Biochemist: Which surface of the target does this minibinder cover?

Structural biologist: The target is the UPF0235 protein GX748_01945, from the PVC group. The binder lays its two helices across parts of two target helices and the adjoining loops. Every structure and outcome here is computed, with no measured affinity behind it.

Biochemist: The target sequence is MPWLTPTSDGCTVTVKATPRANRSEITGADPDWLRVRLQAPPVDGKANTELAALFASIFSIPKRAVELLSGDTARLKRIKLHGVPAETAAAVVARLTHDA

The starting binder is SPEAEEHIQMIITFIENFLLAVGYIRRRARSRRDFRRRLRRNFRPFLRRLRLLIADFRAYLRRAAQ

Folding the sequences together gives this model.
Amino acid sequence: MPWLTPTSDGCTVTVKATPRANRSEITGADPDWLRVRLQAPPVDGKANTELAALFASIFSIPKRAVELLSGDTARLKRIKLHGVPAETAAAVVARLTHDA
Amino acid sequence: SPEAEEHIQMIITFIENFLLAVGYIRRRARSRRDFRRRLRRNFRPFLRRLRLLIADFRAYLRRAAQ
């Protein structure tokens, strides 16, 4: 799955963020990215802060373990999840985007 | 306290996420050897992070006792 890349100490994920939503959530997985909705407006890094908080909560890692690798001002972002193995990330996303 | 509950819930959820990964790997593994290889690849990073989460909780408890 192209949105997910294993690393030696976790994984990286590609997300496409849609700001100004009514709630913050992962809404689906396309081949090349996870679809993510964020409540925050796309200003002053607020969306990036909310994205880090969302992923920290989902994967139960501290916010500091969620690292934005690219896409600081873009909707298409790459994120490192320190300490989350790729197959763990895949399993959690599958649970969140499928009702089983 | 609410902060203590947050630490505990984070640890519980982290463990639950690993259990999801075990089931996910089991469904996709082609053999018992493949299952063990995938599980091993996931277990060491899991333990390393779990230790850090527990260390964070212990640090919180120390501060709260002061």

Taking that as the parent, the best design so far, do L to F at position 20, R to Q at position 48 and R to N at position 49 together impair binding?

Structural biologist: Yes, predicted binding is badly impaired. In the parent, L20 rests on the target's R95, R48 grazes D9, and R49 lies against I61 and G83 while hydrogen bonding to the H82 backbone. The variant cannot be placed reliably, and no single mutation can be blamed.

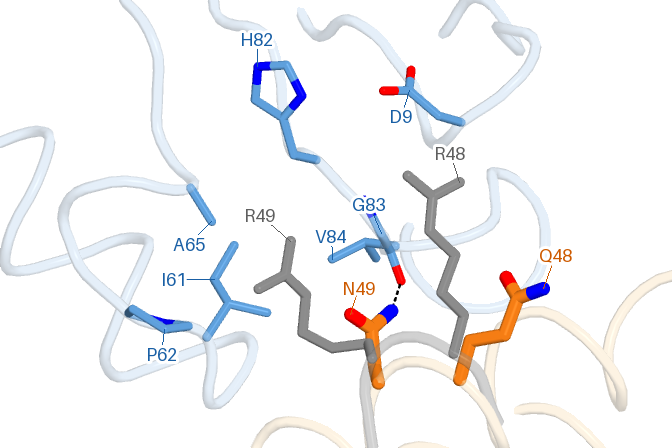
R to N at position 49 and R to Q at position 48 near target D9, I61, H82 and G83, with old side chains gray, new ones orange and target residues blue. These views use one predicted model apiece and draw its polar contacts as dashes; the discussion ignores those that don't recur across predictions.

Biochemist: I'm curious whether M to N at position 10, in the first helix, holds the target more firmly.

Structural biologist: No, less firmly, by prediction. The binder's backbone still hydrogen bonds to target S60, but the shorter asparagine loses methionine's packing there, so reach may matter.

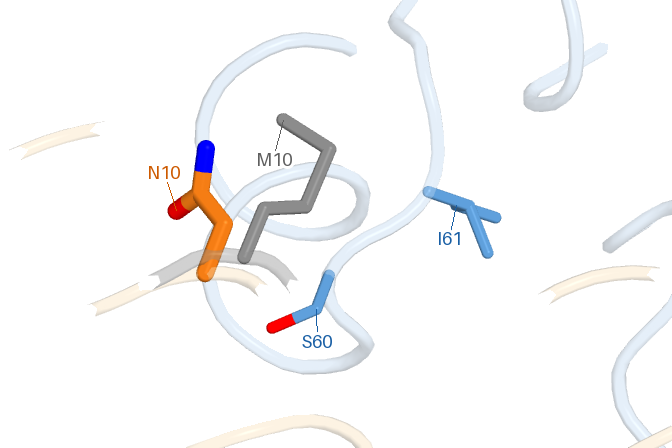
M to N at position 10, by target S60 and I61.

Biochemist: What is your estimate for R to I at position 49, in the second helix?

Structural biologist: It likely maintains binding. Isoleucine gives up the hydrogen bond to the target's H82 backbone but still covers I61 and G83, suggesting that nonpolar contact suffices. The parent stays.

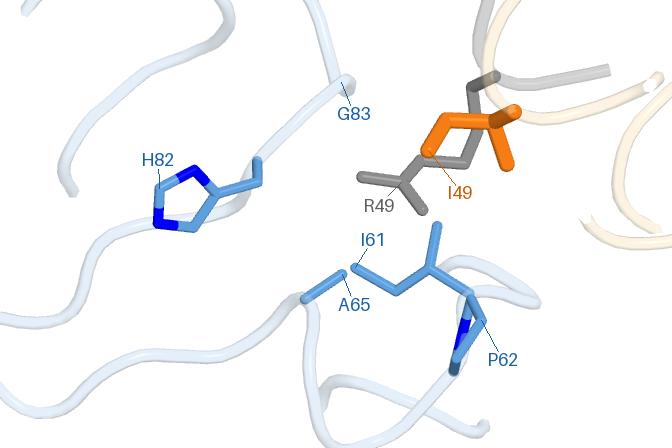
R to I at position 49, by target I61, H82 and G83.

Biochemist: Would a trial combining M to R at position 10, T to N at position 13 and R to I at position 49 be preferred over the parent?

Structural biologist: Yes, it is predicted to bind better, and becomes the parent. R10 packs against target S60 without the earlier backbone hydrogen bond, N13 only brushes S60 where threonine packed, and I49 covers I61, H82 and G83. The binder's N17 trades I58 and V92 for F59 and T88. Isoleucine alone was neutral, so the gain presumably needs one or both of the other mutations.

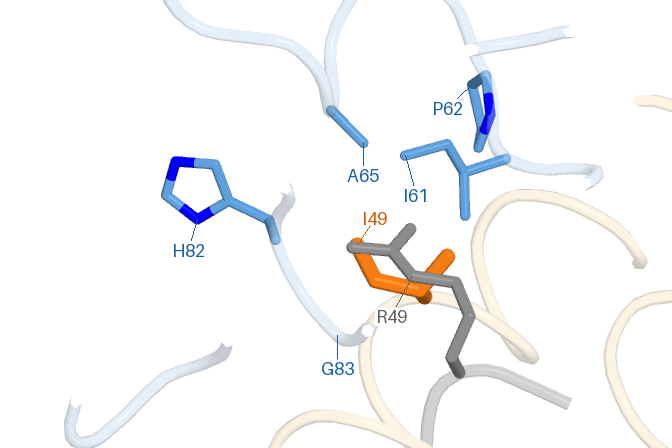
R to I at position 49 in the combined variant, by target I61, H82 and G83.

Biochemist: Is I to L at position 25 harmful or helpful?

Structural biologist: Harmful, the prediction says. Both side chains touch target E87, while the binder's F14 loses G83. The local contacts don't explain the drop.

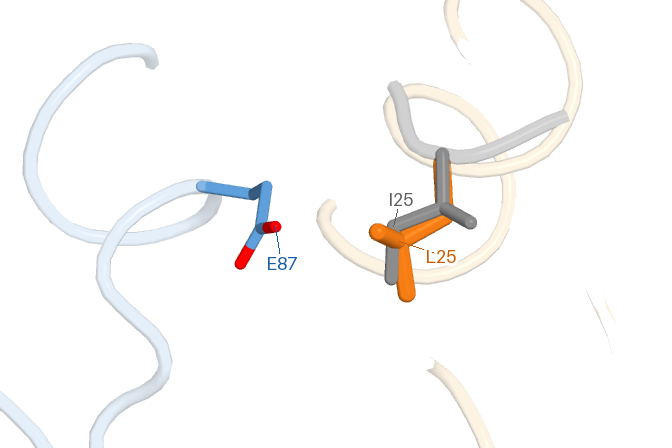
I to L at position 25, by target E87.

Biochemist: Does R to S at position 10 strengthen or weaken the complex?

Structural biologist: It weakens the modelled complex. Serine hardly reaches target S60, and the binder's N17 loses its hydrogen bond to the F59 backbone. As with asparagine, a short side chain seems to serve poorly here.

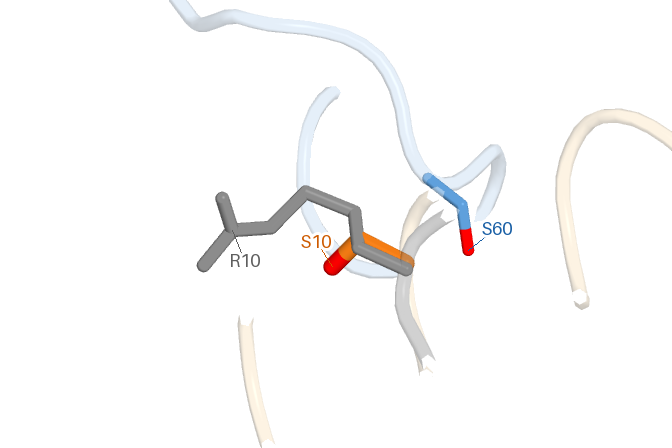
R to S at position 10, by target S60.

Biochemist: Does L to Y at position 53, in the second helix, impair binding?

Structural biologist: Yes, predicted binding is impaired. Leucine sits on target P62. Tyrosine keeps that and reaches S60, hydrogen bonding to its backbone, but the binder's R10 stops packing on S60 and F14 leaves I61 and G83. The ring may crowd its neighbours.

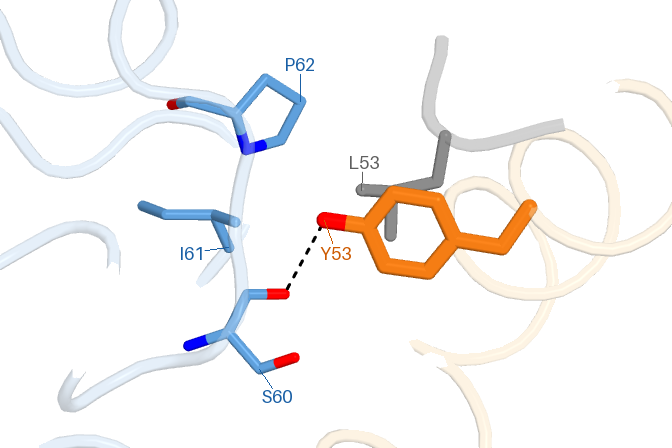
L to Y at position 53, by target S60, I61 and P62.

Biochemist: Does A to D at position 21 leave the target more firmly bound?

Structural biologist: No, far less firmly in the prediction, with no dependable pose. Alanine fits against target P85 and T88. Aspartate would probably push a charge into that tight space, close to the acidic E87.

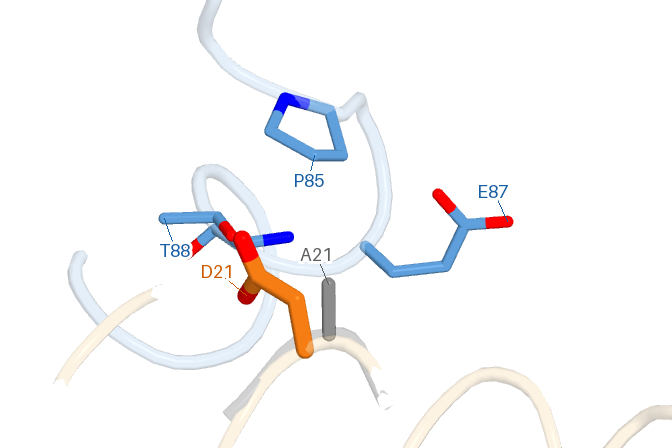
A to D at position 21, laid onto the parent's pose, by target P85, E87 and T88.

Biochemist: How would you estimate I to P at position 49?

Structural biologist: It likely impairs binding severely. Proline still meets target I61 and G83 but loses H82, and contacts along the binder's first helix rearrange. Lacking a backbone amide hydrogen, it may distort the second helix.

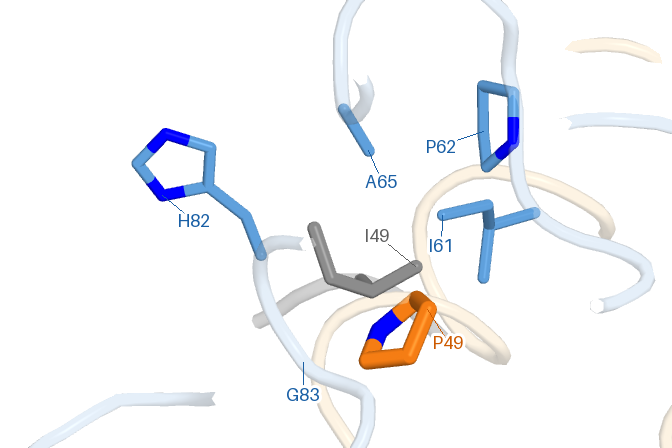
I to P at position 49, by target I61, H82 and G83.

Biochemist: Would P to D at position 45 be preferred?

Structural biologist: No, the parent is predicted to bind far better. Proline touches target D9, whereas aspartate lies against P85, and the binder's N17 lets go of T88. Repulsion from D9 is possible, as is a change in the helix's shape.

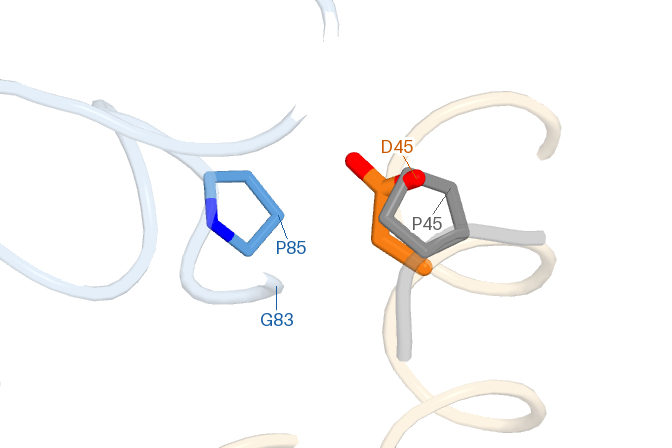
P to D at position 45, with the parent laid onto the new pose, by target G83 and P85.

Biochemist: Is R to E at position 28 harmful or helpful?

Structural biologist: Helpful, by prediction, so it joins the parent. Neither residue makes lasting contact with the target, and the binder's N17 loses its bond to F59, so contacts don't explain it. Perhaps glutamate eases repulsion within this arginine-rich binder.

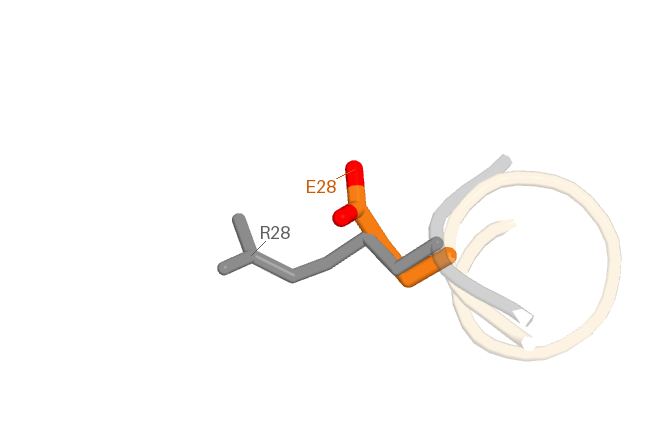
R to E at position 28, with no target residue close enough to draw.

Biochemist: Do I to K at position 25, N to M at position 42 and D to I at position 56 strengthen or weaken the complex?

Structural biologist: They greatly weaken the predicted complex, leaving no trustworthy pose. In the parent, I25 touches target E87, N42 touches P85, and D56 forms a salt bridge with R64. Isoleucine cannot make that bridge, but the mutations' effects can't be separated.

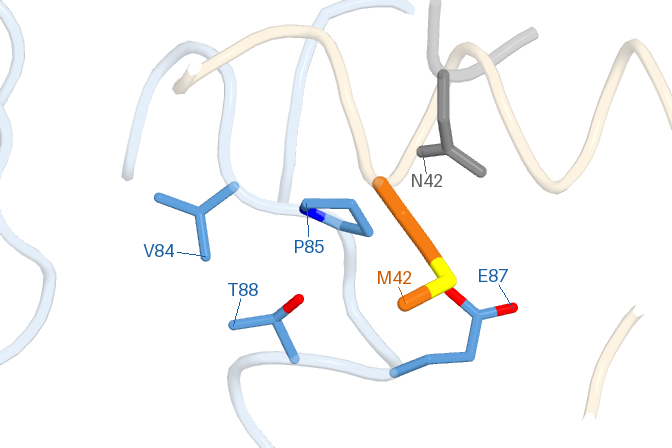
N to M at position 42, laid onto the parent's pose, by target P85, E87 and T88.

Biochemist: With E28 in place, does L to Y at position 53 impair binding?

Structural biologist: Yes, heavily, in the prediction. Leucine now lies on target I61 and P62. Tyrosine adds hydrogen bonds to the S60 and I61 backbone, yet the binder's R10 again loses its packing on S60, and F14 loses G83. Extra hydrogen bonds apparently don't repay that disturbance.

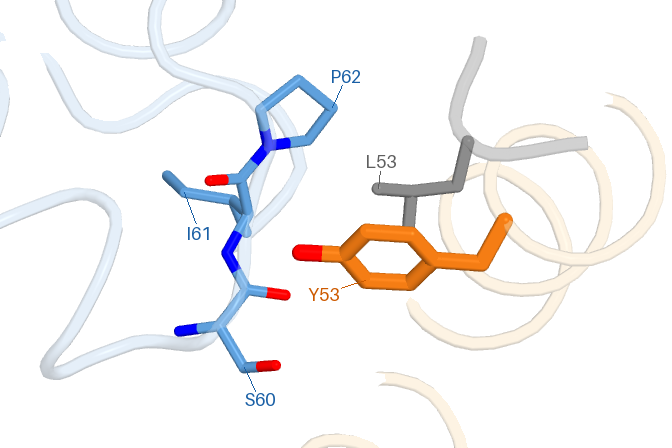
L to Y at position 53 in the newer parent, by target S60, I61 and P62.

Biochemist: I'm curious whether P to K at position 45 gives a firmer hold.

Structural biologist: No, a much looser one is predicted. Lysine keeps proline's contact with target D9, adds P85 and hydrogen bonds to the T7 and S8 backbone, but the binder's N17 again leaves T88. Since both charges fare badly, proline's compact shape probably matters.

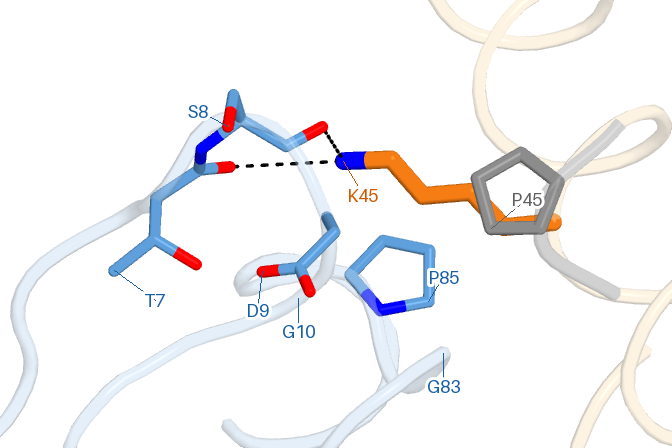
P to K at position 45, with the parent laid onto the new pose, by target T7, S8, D9 and P85.

Biochemist: What is your estimate for F to L at position 46?

Structural biologist: It likely impairs binding greatly. Phenylalanine only skims target G83. Leucine settles on P85 and T88, while the binder's F14 loses I61 and G83. The ring may brace the binder's helices against each other.

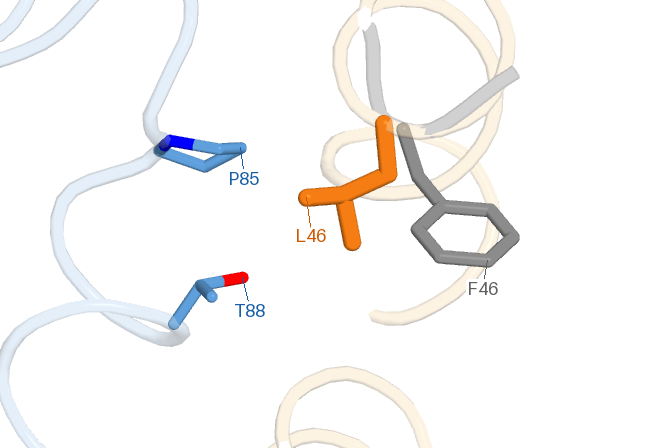
F to L at position 46, with the parent laid onto the new pose, by target P85 and T88.

Biochemist: Would F to L at position 18, R to K at position 38 and L to N at position 52 together be preferred?

Structural biologist: No, the parent's predicted binding is far better. There, F18 rests on target P85, R38 just reaches E87, and L52 brushes P62 and R64. The variant has no convincing pose. Lost hydrophobic bulk could be responsible, but no mutation is isolated.

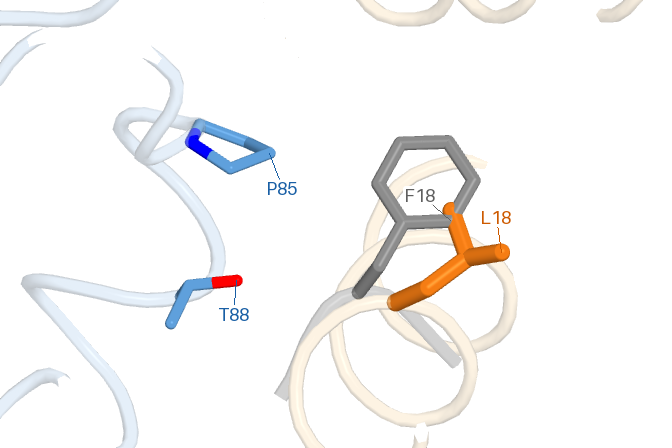
F to L at position 18, laid onto the parent's pose, by target P85 and T88.

Biochemist: Is L to M at position 52, alone, harmful or helpful?

Structural biologist: Neither; it is predicted to be roughly neutral. Methionine lies closer against target P62 and R64, while the binder's I49 loses G83, perhaps an even trade. The parent keeps leucine.

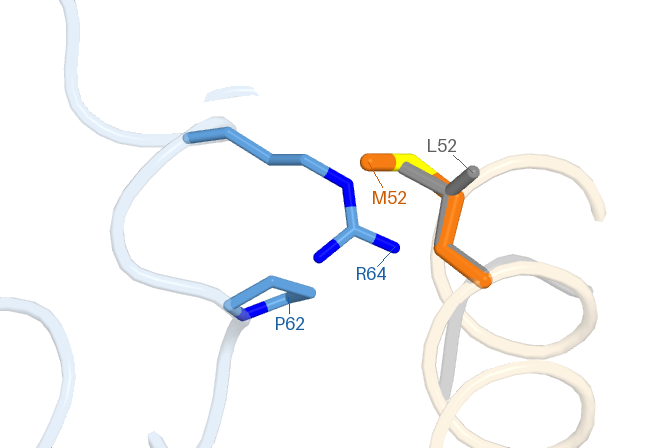
L to M at position 52, by target P62 and R64.

Biochemist: Does F to L at position 14 strengthen or weaken the complex?

Structural biologist: It strengthens the predicted complex and is carried forward. Phenylalanine spans target S60, I61 and G83, while leucine touches only S60, and the pose shifts. The binder's N17 leaves T88, but N13 now hydrogen bonds to the S57 and I58 backbone, and R10 swaps packing on S60 for a bond from its own backbone. The smaller side chain may let the first helix seat better.

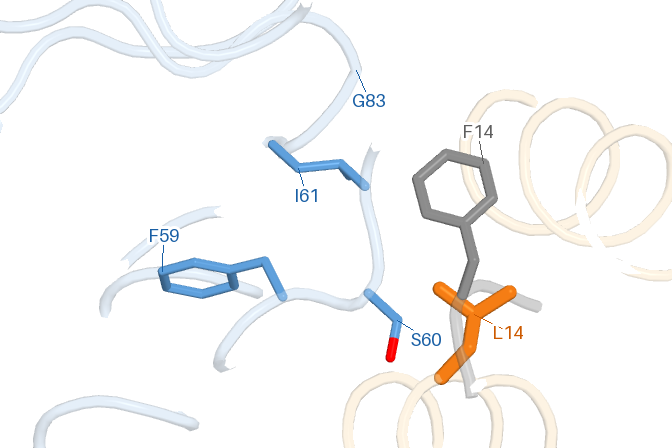
F to L at position 14, by target F59, S60, I61 and G83.

Biochemist: Which design is best overall?

Structural biologist: That one, with a confidently modelled interface and far better predicted binding than the start. It carries M to R at position 10, T to N at position 13, F to L at position 14, R to E at position 28 and R to I at position 49.

Its sequence is SPEAEEHIQRIINLIENFLLAVGYIRREARSRRDFRRRLRRNFRPFLRILRLLIADFRAYLRRAAQ

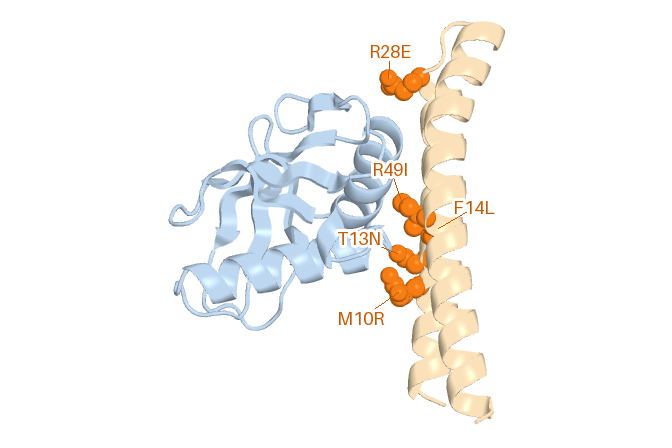
The final complex, with the target pale blue, the binder pale orange and side chains that differ from the start as orange spheres.

Biochemist: So what does this target want from a binder?

Structural biologist: Around the target's S57, I58 and S60, the predictions favor a long side chain at binder position 10, leucine over phenylalanine at 14, and hydrogen-bonding asparagines at 13 and 17. The binder's L20, small A21, Y24 and I25 cover the target helix from E87 to R95. Its R38 and R41 form salt bridges with E87, and N42 hydrogen bonds to E87 and T88. Against the target's loops, the predictions favor proline at 45, on G83 and P85, and isoleucine or arginine at 49, on I61 and G83. Away from the interface, they favor keeping F46 and placing glutamate at 28.

They disfavor short polar residues at 10, aspartate at 21, leucine at 25 or 46, either charge at 45, proline at 49 and tyrosine at 53, even where the mutation brings new hydrogen bonds.